# Side-chain requirements of a minibinder for a ParB/Sulfiredoxin domain-containing protein

The target is a ParB/Sulfiredoxin domain-containing protein, possibly represented here by a single domain. Its binding site spans helices, strands and loops, and mixes aromatic and aliphatic side chains with polar and charged ones.

Target sequence: MENIKKAIKEAIKNCKDRSKLLNDIREYLHKEISEVNQPIDLVKWVPIKDVQPNDYNPNSVAKVEMGLLYKSIKHDGYTQPIVTIYDEDIKKYVIVDGFHRYFTCLQNKDIQERNKGLLPIVVIEKDKNERMAATVRHNRARGSHSISGMSSMVFDMLENGWTEDEICNHLGMEPEEVLKLKHITGFSKLFENVEYKKTWQTKKMIRIKKEYNEQN

The starting minibinder has 64 residues and meets this site with two helices: SPGLSEEVREKLRIALSYVRDTKDTLHDIMTNYGEPYGPDFLMAVQQMYLAASRIERKIVRLLQ

Computed backbone of the complex, before any changes:
């Protein structure tokens, strides 16, 4: 143990990027110690600019919820990592779960300065379609997202050409659940009028945010 | 895409550079200038950032 501690102290002394050194050491240990082969064992501290939301997550910034989370992070620091999948096309960690922990850092300079511009993330290995499903599963399992939040995601999947059967299969939803969400989200507005505009899409996002905030 | 001319590939690389610069500027706005304008402004800029990421993905896939 003393020889290992000495070698690590020398590496810290000589390194130009301590966060990279930390991530590299953790990655080596995670790879070599197979007994703890879970994403949570390999927390990485990465620049904020390397992290982004996914296209399928409901974008809610409830003022009260964000204020409580900010106070918690300010007093206790980050106790939970942001769950991500790495996207090689854009070279970004795309958020599966933890949007509000990400947004708290983005919004608050005191948090950014304390974190030295870094965010704690873990990486799960999923393909693109599984990324969409994992986002919904994580949101449902947490119980933090409303029916309206799930409705927004189902609505976006339908707009992107997903069939109802594909949605049910990938999200573990029953056909009755998808039908119920179509009624709640105003999905019928997609079929109402040829005058539907991008402004309606913006109003749709505002409505989804409002419904999400009202449902806890 | 194997069928693209080198001229078209070069133009796509130029467009990719512009998209990446746009993303950097939008991110700078969000992290260094966005706090006084509140969360709705940050969300709006973030949506533009995500749209740029979609364009970036498409260009990268064409260049593969």
């Amino acid at each position: 143990m003393e020889n290992i501690k000495k070698a690590i102290k020398e590496a810290i002394k000589n390194c130009k990027d301590r966060s990279k050194l930390l991530n590299d050491i953790r990655e080596y240990l995670h790879k070599e110690i197979s007994e703890v082969n879970q994403p949570i064992d390999l927390v990485k501290w990465v620049p904020i600019k390397d992290v982004q939301p996914n296209d399928y997550n409901p974008n809610s910034v409830a003022k009260v919820e964000m204020g409580l989370l900010y106070k918690s992070i300010k007093h206790d620091g980050y106790t939970q990592p942001i769950v991500t999948i790495y996207d090689e096309d854009i070279k970004k960690y795309v958020i599966v779960d933890g949007f509000h922990r990400y947004f708290t850092c983005l919004q608050n300079k005191d948090i950014q300065e304390r974190n030295k511009g870094l965010l704690p993330i873990v990486v799960i290995e999923k393909d693109k379609n599984e990324r969409m499903a994992a986002t919904v599963r994580h949101n449902r399992a947490r119980g933090s997202h409303s029916i309206s939040g799930m409705s927004s995601m189902v609505f976006d999947m339908l707009e992107n050409g997903w069939t109802e059967d594909e949605i049910c299969n990938h999200l573990g939803m029953e056909p009755e659940e998808v039908l119920k969400l179509k009624h709640i989200t105003g999905f019928s507005k997609l079929f109402e009028n040829v005058e539907y505009k991008k402004t309606w899409q913006t109003k749709k996002m505002i409505r989804i945010k409002k419904e999400y905030n009202e449902q806890n | 895409s194997p069928g693209l001319s080198e001229e078209v590939r070069e133009k796509l690389r130029i467009a990719l550079s512009y998209v990446r610069d746009t993303k950097d500027t939008l991110h700078d706005i969000m992290t260094n200038y966005g706090e006084p304008y509140g969360p709705d402004f940050l969300m709006a800029v973030q949506q533009m950032y995500l749209a740029a990421s979609r364009i970036e993905r498409k260009i990268v896939r064409l260049l593969q």

Each variant is built from the incumbent, the best design so far, and compared with it. All structures and outcomes are computational predictions, not measurements.

## 1. Binder positions 23 and 53

Against the incumbent, the variant with histidine in place of Lys23 and lysine in place of Ser53 loses heavily on predicted affinity. Lys23 originally lies near the like charge of target Lys92, while Ser53 hydrogen-bonds to target Gln52. The variant has no reliable pose, and the two mutations' effects cannot be separated.

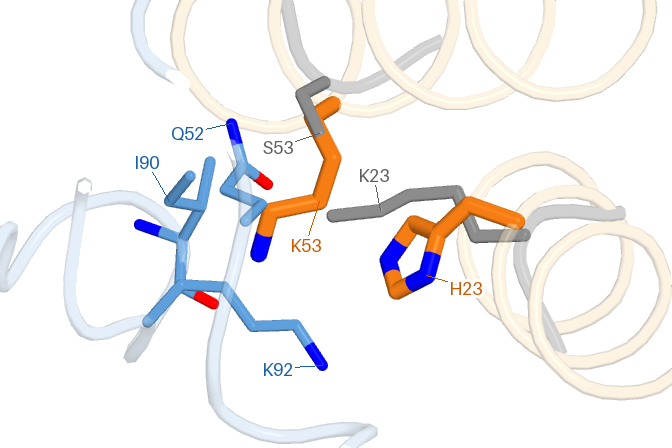
His23 and Lys53 on the earlier pose near target Gln52, Ile90 and Lys92, with old side chains gray, new ones orange and target residues blue. The close-ups each come from a single predicted structure, whose polar contacts are dashed; the text follows the consensus of the predictions, so the two can differ.

## 2. Binder position 53

With alanine in place of Ser53, the binder is predicted to end up binding far worse, with no dependable placement. Alanine removes only the hydroxyl, which suggests that the hydrogen bond to target Gln52 helps position the second helix.

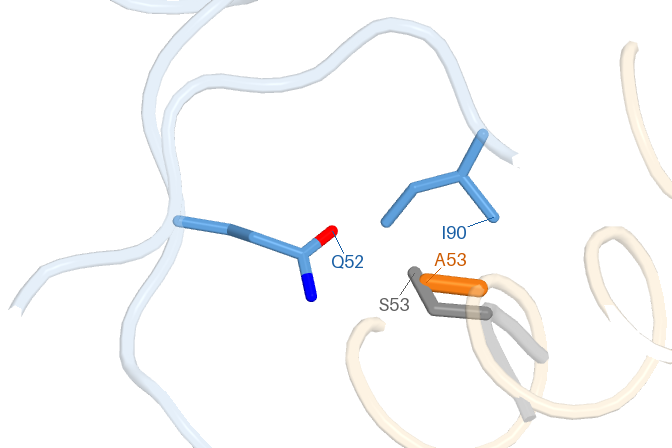
Alanine in place of Ser53, on the earlier pose beside target Gln52 and Ile90.

## 3. Binder positions 50 and 57

After aspartate is put in place of Leu50 and lysine in place of Arg57, the binder is expected to bind much more loosely. In the incumbent, Leu50 rests on target Gln52 and Pro53, and Arg57 forms salt bridges with target Asp55 and Asp87. No convincing pose remains. Either a charge at a packing position or the loss of arginine's broad guanidinium group could be responsible.

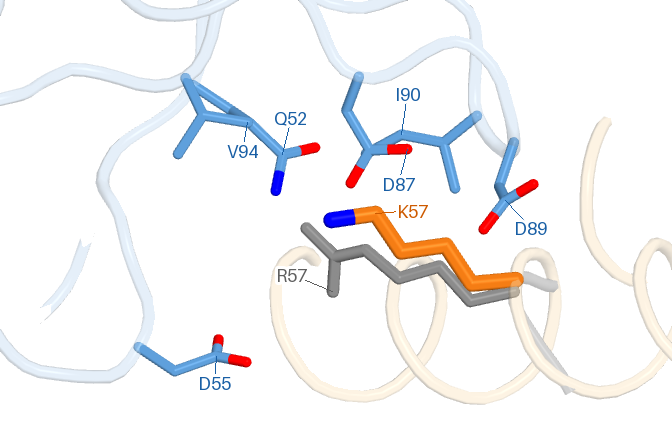
Lysine in place of Arg57, on the earlier pose near target Asp55, Asp87 and Asp89.

## 4. Binder positions 27 and 49

The variant with tyrosine in place of His27 and serine in place of Tyr49 roughly ties the incumbent on predicted affinity. Tyr27 retains histidine's packing against target Ile48 and Lys49 and adds a hydrogen bond to that lysine's backbone. Binder Ser49 loses tyrosine's contact with target Gln52. The changes may offset each other, or both may matter little. Neither is kept.

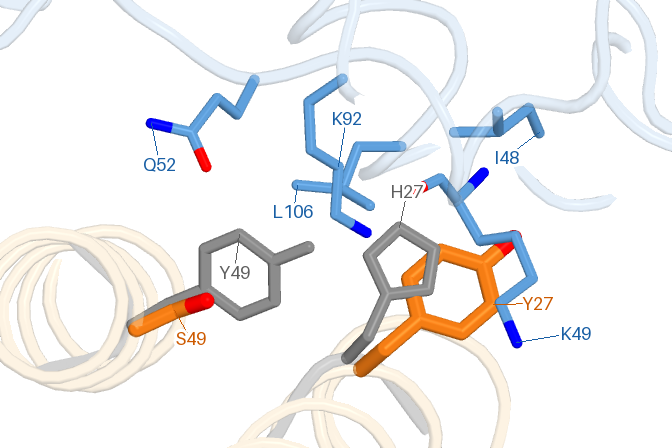
Binder Tyr27 and Ser49 with target Ile48, Lys49 and Gln52.

## 5. Binder position 57

As for tyrosine in place of Arg57, the binder ends up with far worse computed binding and no trustworthy pose. Besides forming salt bridges, arginine lies against target Asp87, Asp89 and Ile90. A neutral ring probably complements this acidic patch poorly.

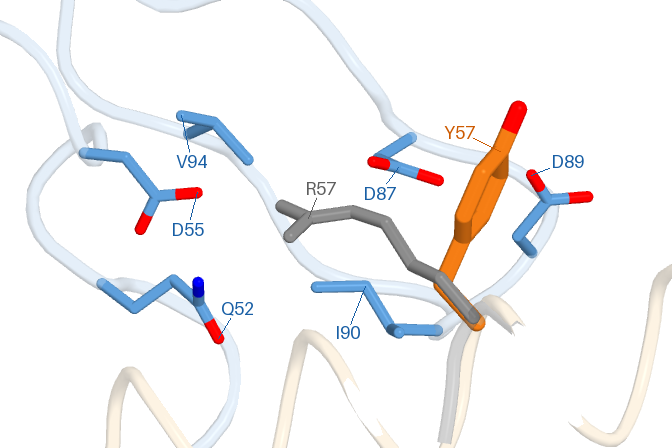
Tyrosine in place of Arg57, on the earlier pose near target Asp55, Asp87 and Ile90.

## 6. Binder positions 57 and 61

With asparagine in place of Arg57 and leucine in place of Arg61, predicted binding is much looser and the placement uncertain. Arg61 originally pairs with target Asp89, despite the nearby positive charge of target Lys128. Removing both arginines plausibly leaves the target's aspartates without partners, although the contribution of Arg61 is not isolated.

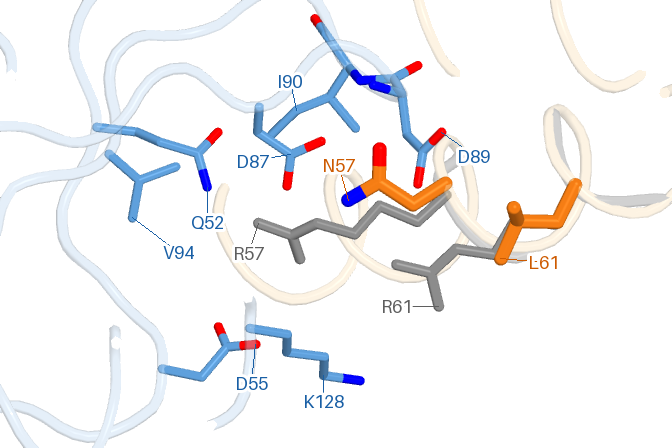
Asn57 and Leu61 on the earlier pose near target Asp55, Asp87, Asp89 and Lys128.

## 7. Binder positions 27 and 43

Against the incumbent, glutamate in place of His27 with aspartate in place of Met43 loses badly on modelled affinity. His27 normally contacts target Ile48 and Lys49, and Met43 covers target Val61, Phe99 and Phe103. The variant finds no reliable pose. Carboxylates are costly to strip of water, so either could be unwelcome on these largely nonpolar surfaces.

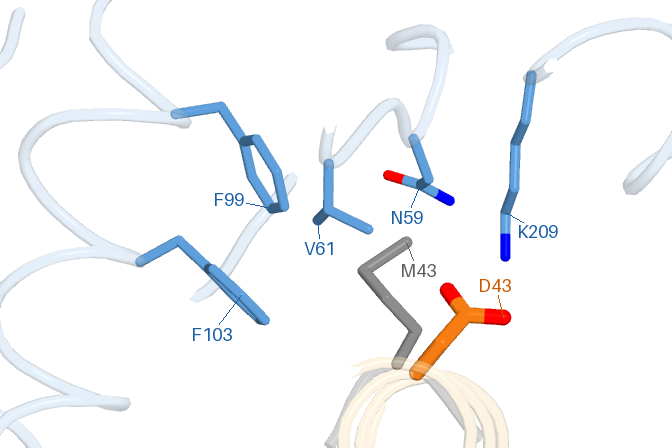
Aspartate in place of Met43, on the earlier pose near target Val61, Phe99 and Phe103.

## 8. Binder position 42

With serine in place of Leu42, the binder is predicted to bind about as well as before. Leucine packs against target Phe103 and Gln107, whereas serine still touches the ring and hydrogen-bonds to the glutamine. The polar contact may compensate for the lost bulk. The incumbent keeps leucine.

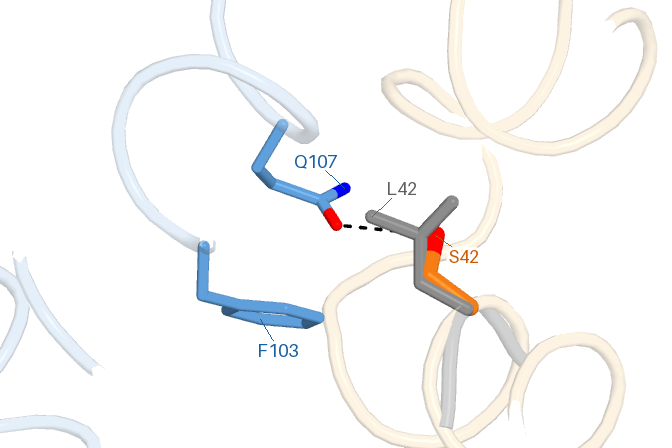
Serine in place of Leu42 beside target Phe103 and Gln107.

## 9. Binder positions 35 and 56

After threonine is put in place of Glu35 and valine in place of Glu56, predicted binding loosens greatly and no pose is well supported. In the incumbent, Glu35 only grazes target residues 107 to 109, and Glu56 lies on target Ile90. These modest contacts do not explain the loss, though both new residues are β-branched and might weaken the helices.

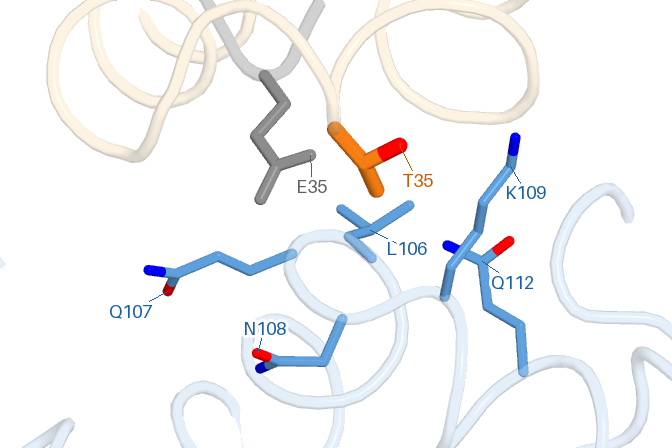
Threonine in place of Glu35 near target Gln107, Asn108 and Lys109.

## 10. Binder position 46

Against the incumbent, the variant with methionine in place of Gln46 wins on predicted affinity. Glutamine contacts only target Pro53, while methionine also reaches target Phe99, Tyr102 and Phe103. A flexible, nonpolar chain appears to fit this aromatic cluster better than an amide does, even though binder Met43 loses contact with Phe99. Met46 is carried forward.

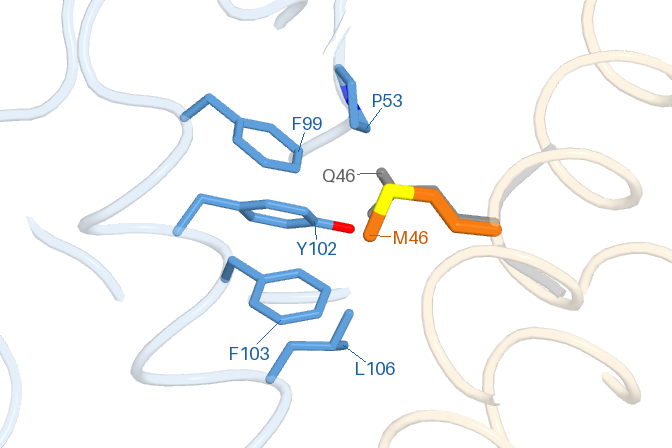
Methionine in place of Gln46 among target Pro53, Phe99, Tyr102 and Phe103.

## 11. Binder positions 27 and 50

As for tyrosine in place of His27 with methionine in place of Leu50, the binder ends up far worse in predicted binding. Met50 preserves the contact with target Pro53. Tyr27 bonds to the backbone of target Lys49 but leaves target Ile48, and binder Met30 separates from target Leu106. The first helix may sit less snugly, but neither mutation can be blamed alone.

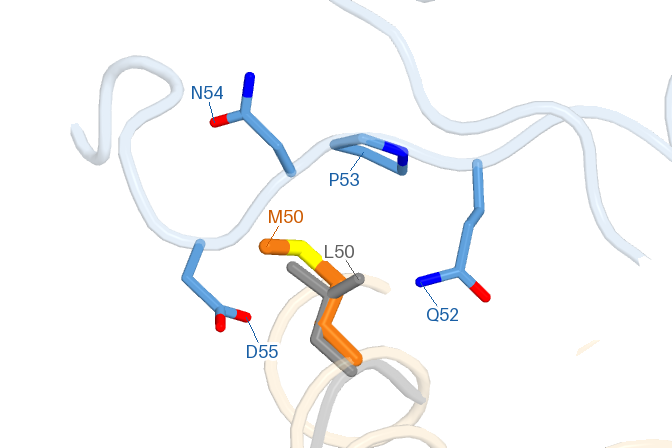
Methionine in place of Leu50 beside target Gln52, Pro53 and Asp55.

## 12. Binder position 23

With arginine in place of Lys23, the binder is expected to bind much more loosely, and its placement is unresolved. Both residues bring a positive charge near target Lys92, so net charge does not account for the difference. The old contacts offer no clear explanation.

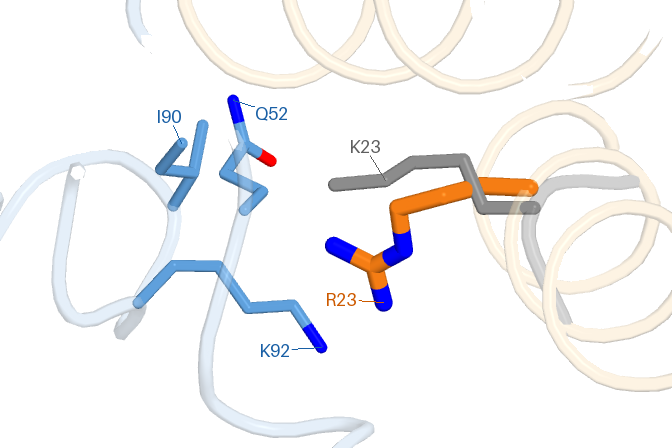
Arginine in place of Lys23, on the earlier pose near target Gln52, Ile90 and Lys92.

## 13. Binder positions 27 and 31

The variant with phenylalanine in place of His27 and arginine in place of Thr31 beats the incumbent on computed affinity. Phe27 keeps target Ile48 and Lys49 and extends to target Leu106, a suitable partner for a nonpolar ring. Arg31 packs on Ile48 as threonine does, but bonds to target Gln112 through its side chain where threonine uses its backbone. The credit cannot be divided, and both mutations are retained.

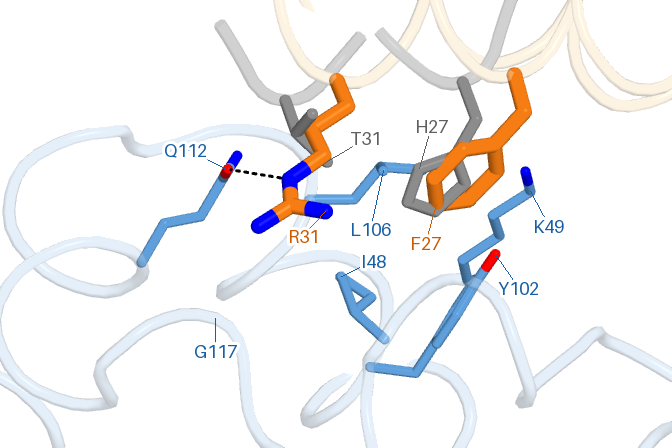
Phe27 and Arg31 with target Ile48, Lys49, Leu106 and Gln112.

## 14. Binder positions 34 and 36

With serine in place of Gly34 and glutamate in place of Pro36, the binder is predicted to bind better. Neither original residue has a steady target contact, nor does Glu36, but the backbone of Ser34 hydrogen-bonds to target Gln107. Binder Glu35 gains a bond to the backbone of target Lys109, while Arg31 loses its side-chain contacts. The pair may reshape the end of the first helix favorably, and both are carried forward.

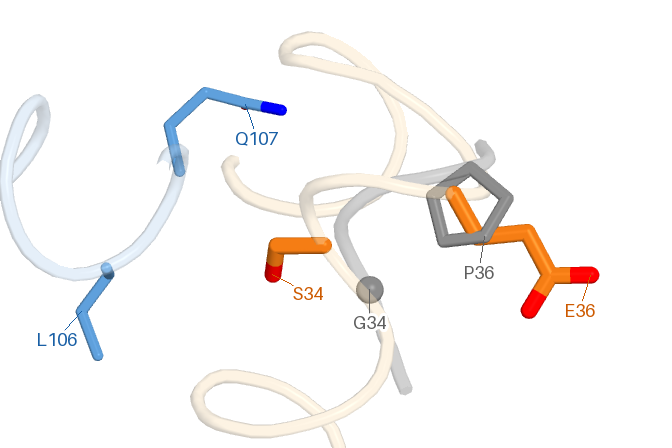
Ser34 and Glu36 with target Leu106 and Gln107.

## 15. Binder position 27

After tyrosine is put in place of Phe27, the binder is expected to bind much as before. The ring stays on target Ile48 and Lys49, trading contact with target Leu106 for a hydrogen bond to the Lys49 backbone. The exchange appears roughly even, and phenylalanine stays.

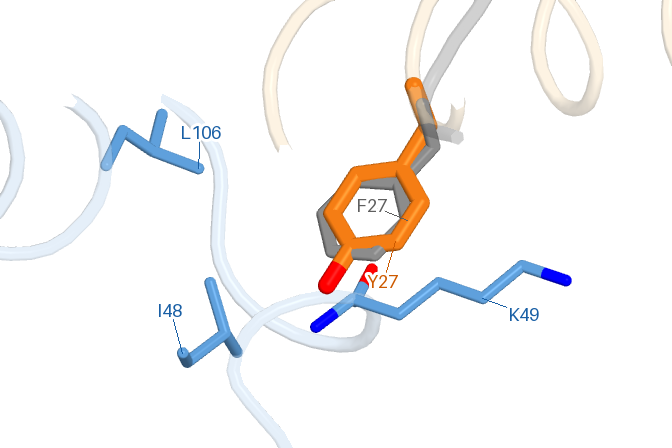
Tyrosine in place of Phe27 beside target Ile48, Lys49 and Leu106.

## 16. Binder positions 39 and 46

Against the incumbent, arginine in place of Pro39 with glutamate in place of Met46 loses heavily on predicted affinity. Arg39 gives up proline's packing on target Phe103 and Gln107 for a bond to the backbone of target Val61. Glu46, like the original glutamine, touches only target Pro53. Withdrawal from the aromatic cluster is a plausible cause, to which both mutations could contribute.

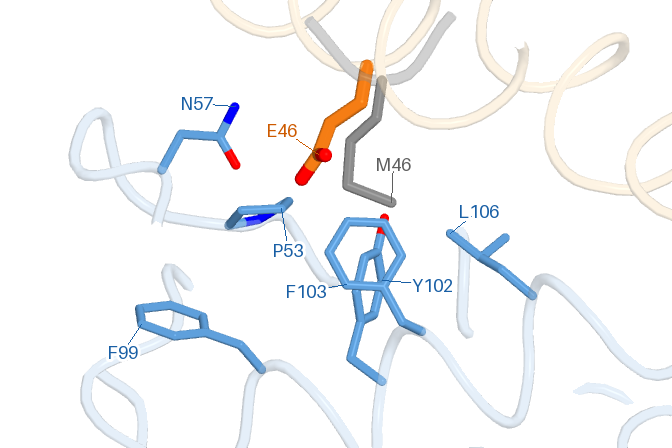
Glutamate in place of Met46 near target Pro53, Phe99, Tyr102 and Phe103.

## 17. Binder positions 30 and 57

As for leucine in place of Met30 with tyrosine in place of Arg57, modelled binding ends up far worse. Leu30 maintains the contact with target Leu106. Tyr57 packs against target Asp87, Asp89 and Ile90, but replaces the salt bridge to Asp87 with a hydrogen bond. Given variant 5, the missing charge is the likelier cause, though Leu30 is not tested alone.

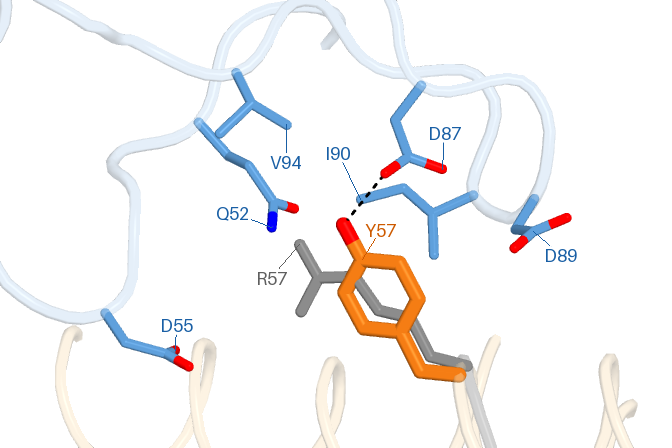
Tyrosine in place of Arg57 among target Asp55, Asp87, Asp89 and Ile90.

## 18. Binder positions 31 and 42

With glutamine in place of Arg31 and phenylalanine in place of Leu42, predicted binding is much looser. Gln31 packs on target Leu106 and Gln112 and bonds to the latter through its side chain instead of its backbone. Phe42 contacts target Phe103, Leu106 and Gln107, as leucine does. However, binder Lys23, Ser34 and Glu35 lose hydrogen bonds to target Gln52, Gln107 and Lys109, respectively. The larger ring may displace the binder, but the cause is not isolated.

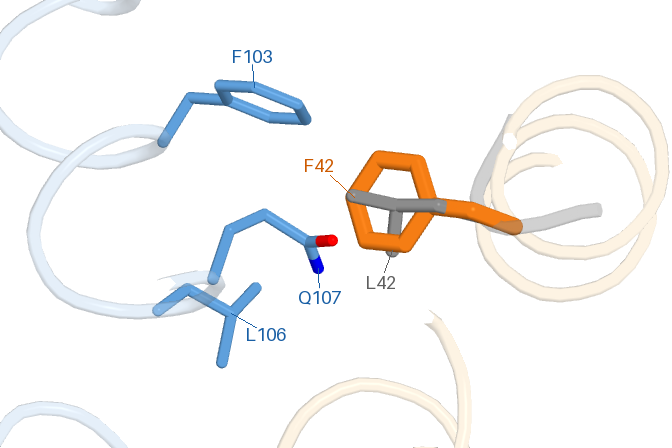
Phenylalanine in place of Leu42 beside target Phe103, Leu106 and Gln107, with the old binder laid onto the new pose.

## The final design and what the site favors

The best design is variant 14, which carries Phe27, Arg31, Ser34, Glu36 and Met46. It has a confidently modelled interface and is predicted to bind far better than the starting design.

Final sequence: SPGLSEEVREKLRIALSYVRDTKDTLFDIMRNYSEEYGPDFLMAVMQMYLAASRIERKIVRLLQ

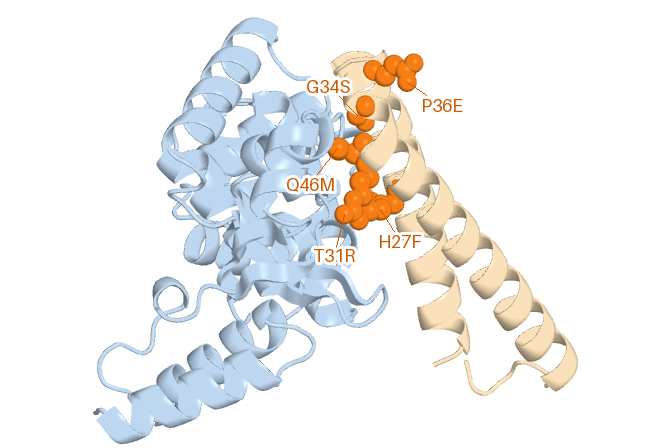
The final complex, with the target pale blue, the binder pale orange and side chains that differ from the start as orange spheres.

The predictions favor nonpolar coverage of target Phe99, Tyr102 and Phe103, most clearly by methionine at binder position 46, alongside Pro39 and Met43. Binder position 27 suits phenylalanine or tyrosine against target Ile48 and Lys49, while position 42 accepts leucine or serine. Arg31 and the Ser34–Glu36 pair are supported only in the combinations tested.

On the polar side, the models favor keeping binder Ser53 for target Gln52, Arg57 for the acidic patch around target Asp87, and Lys23, which also bonds to Gln52 in the final complex. They argue against alanine at binder position 53, tyrosine at 57 and arginine at 23. With less certainty, because the mutations come in pairs, they also discourage removing binder Arg61, enlarging Leu42, or placing charges at the binder's packing positions 27, 39, 43, 46 and 50.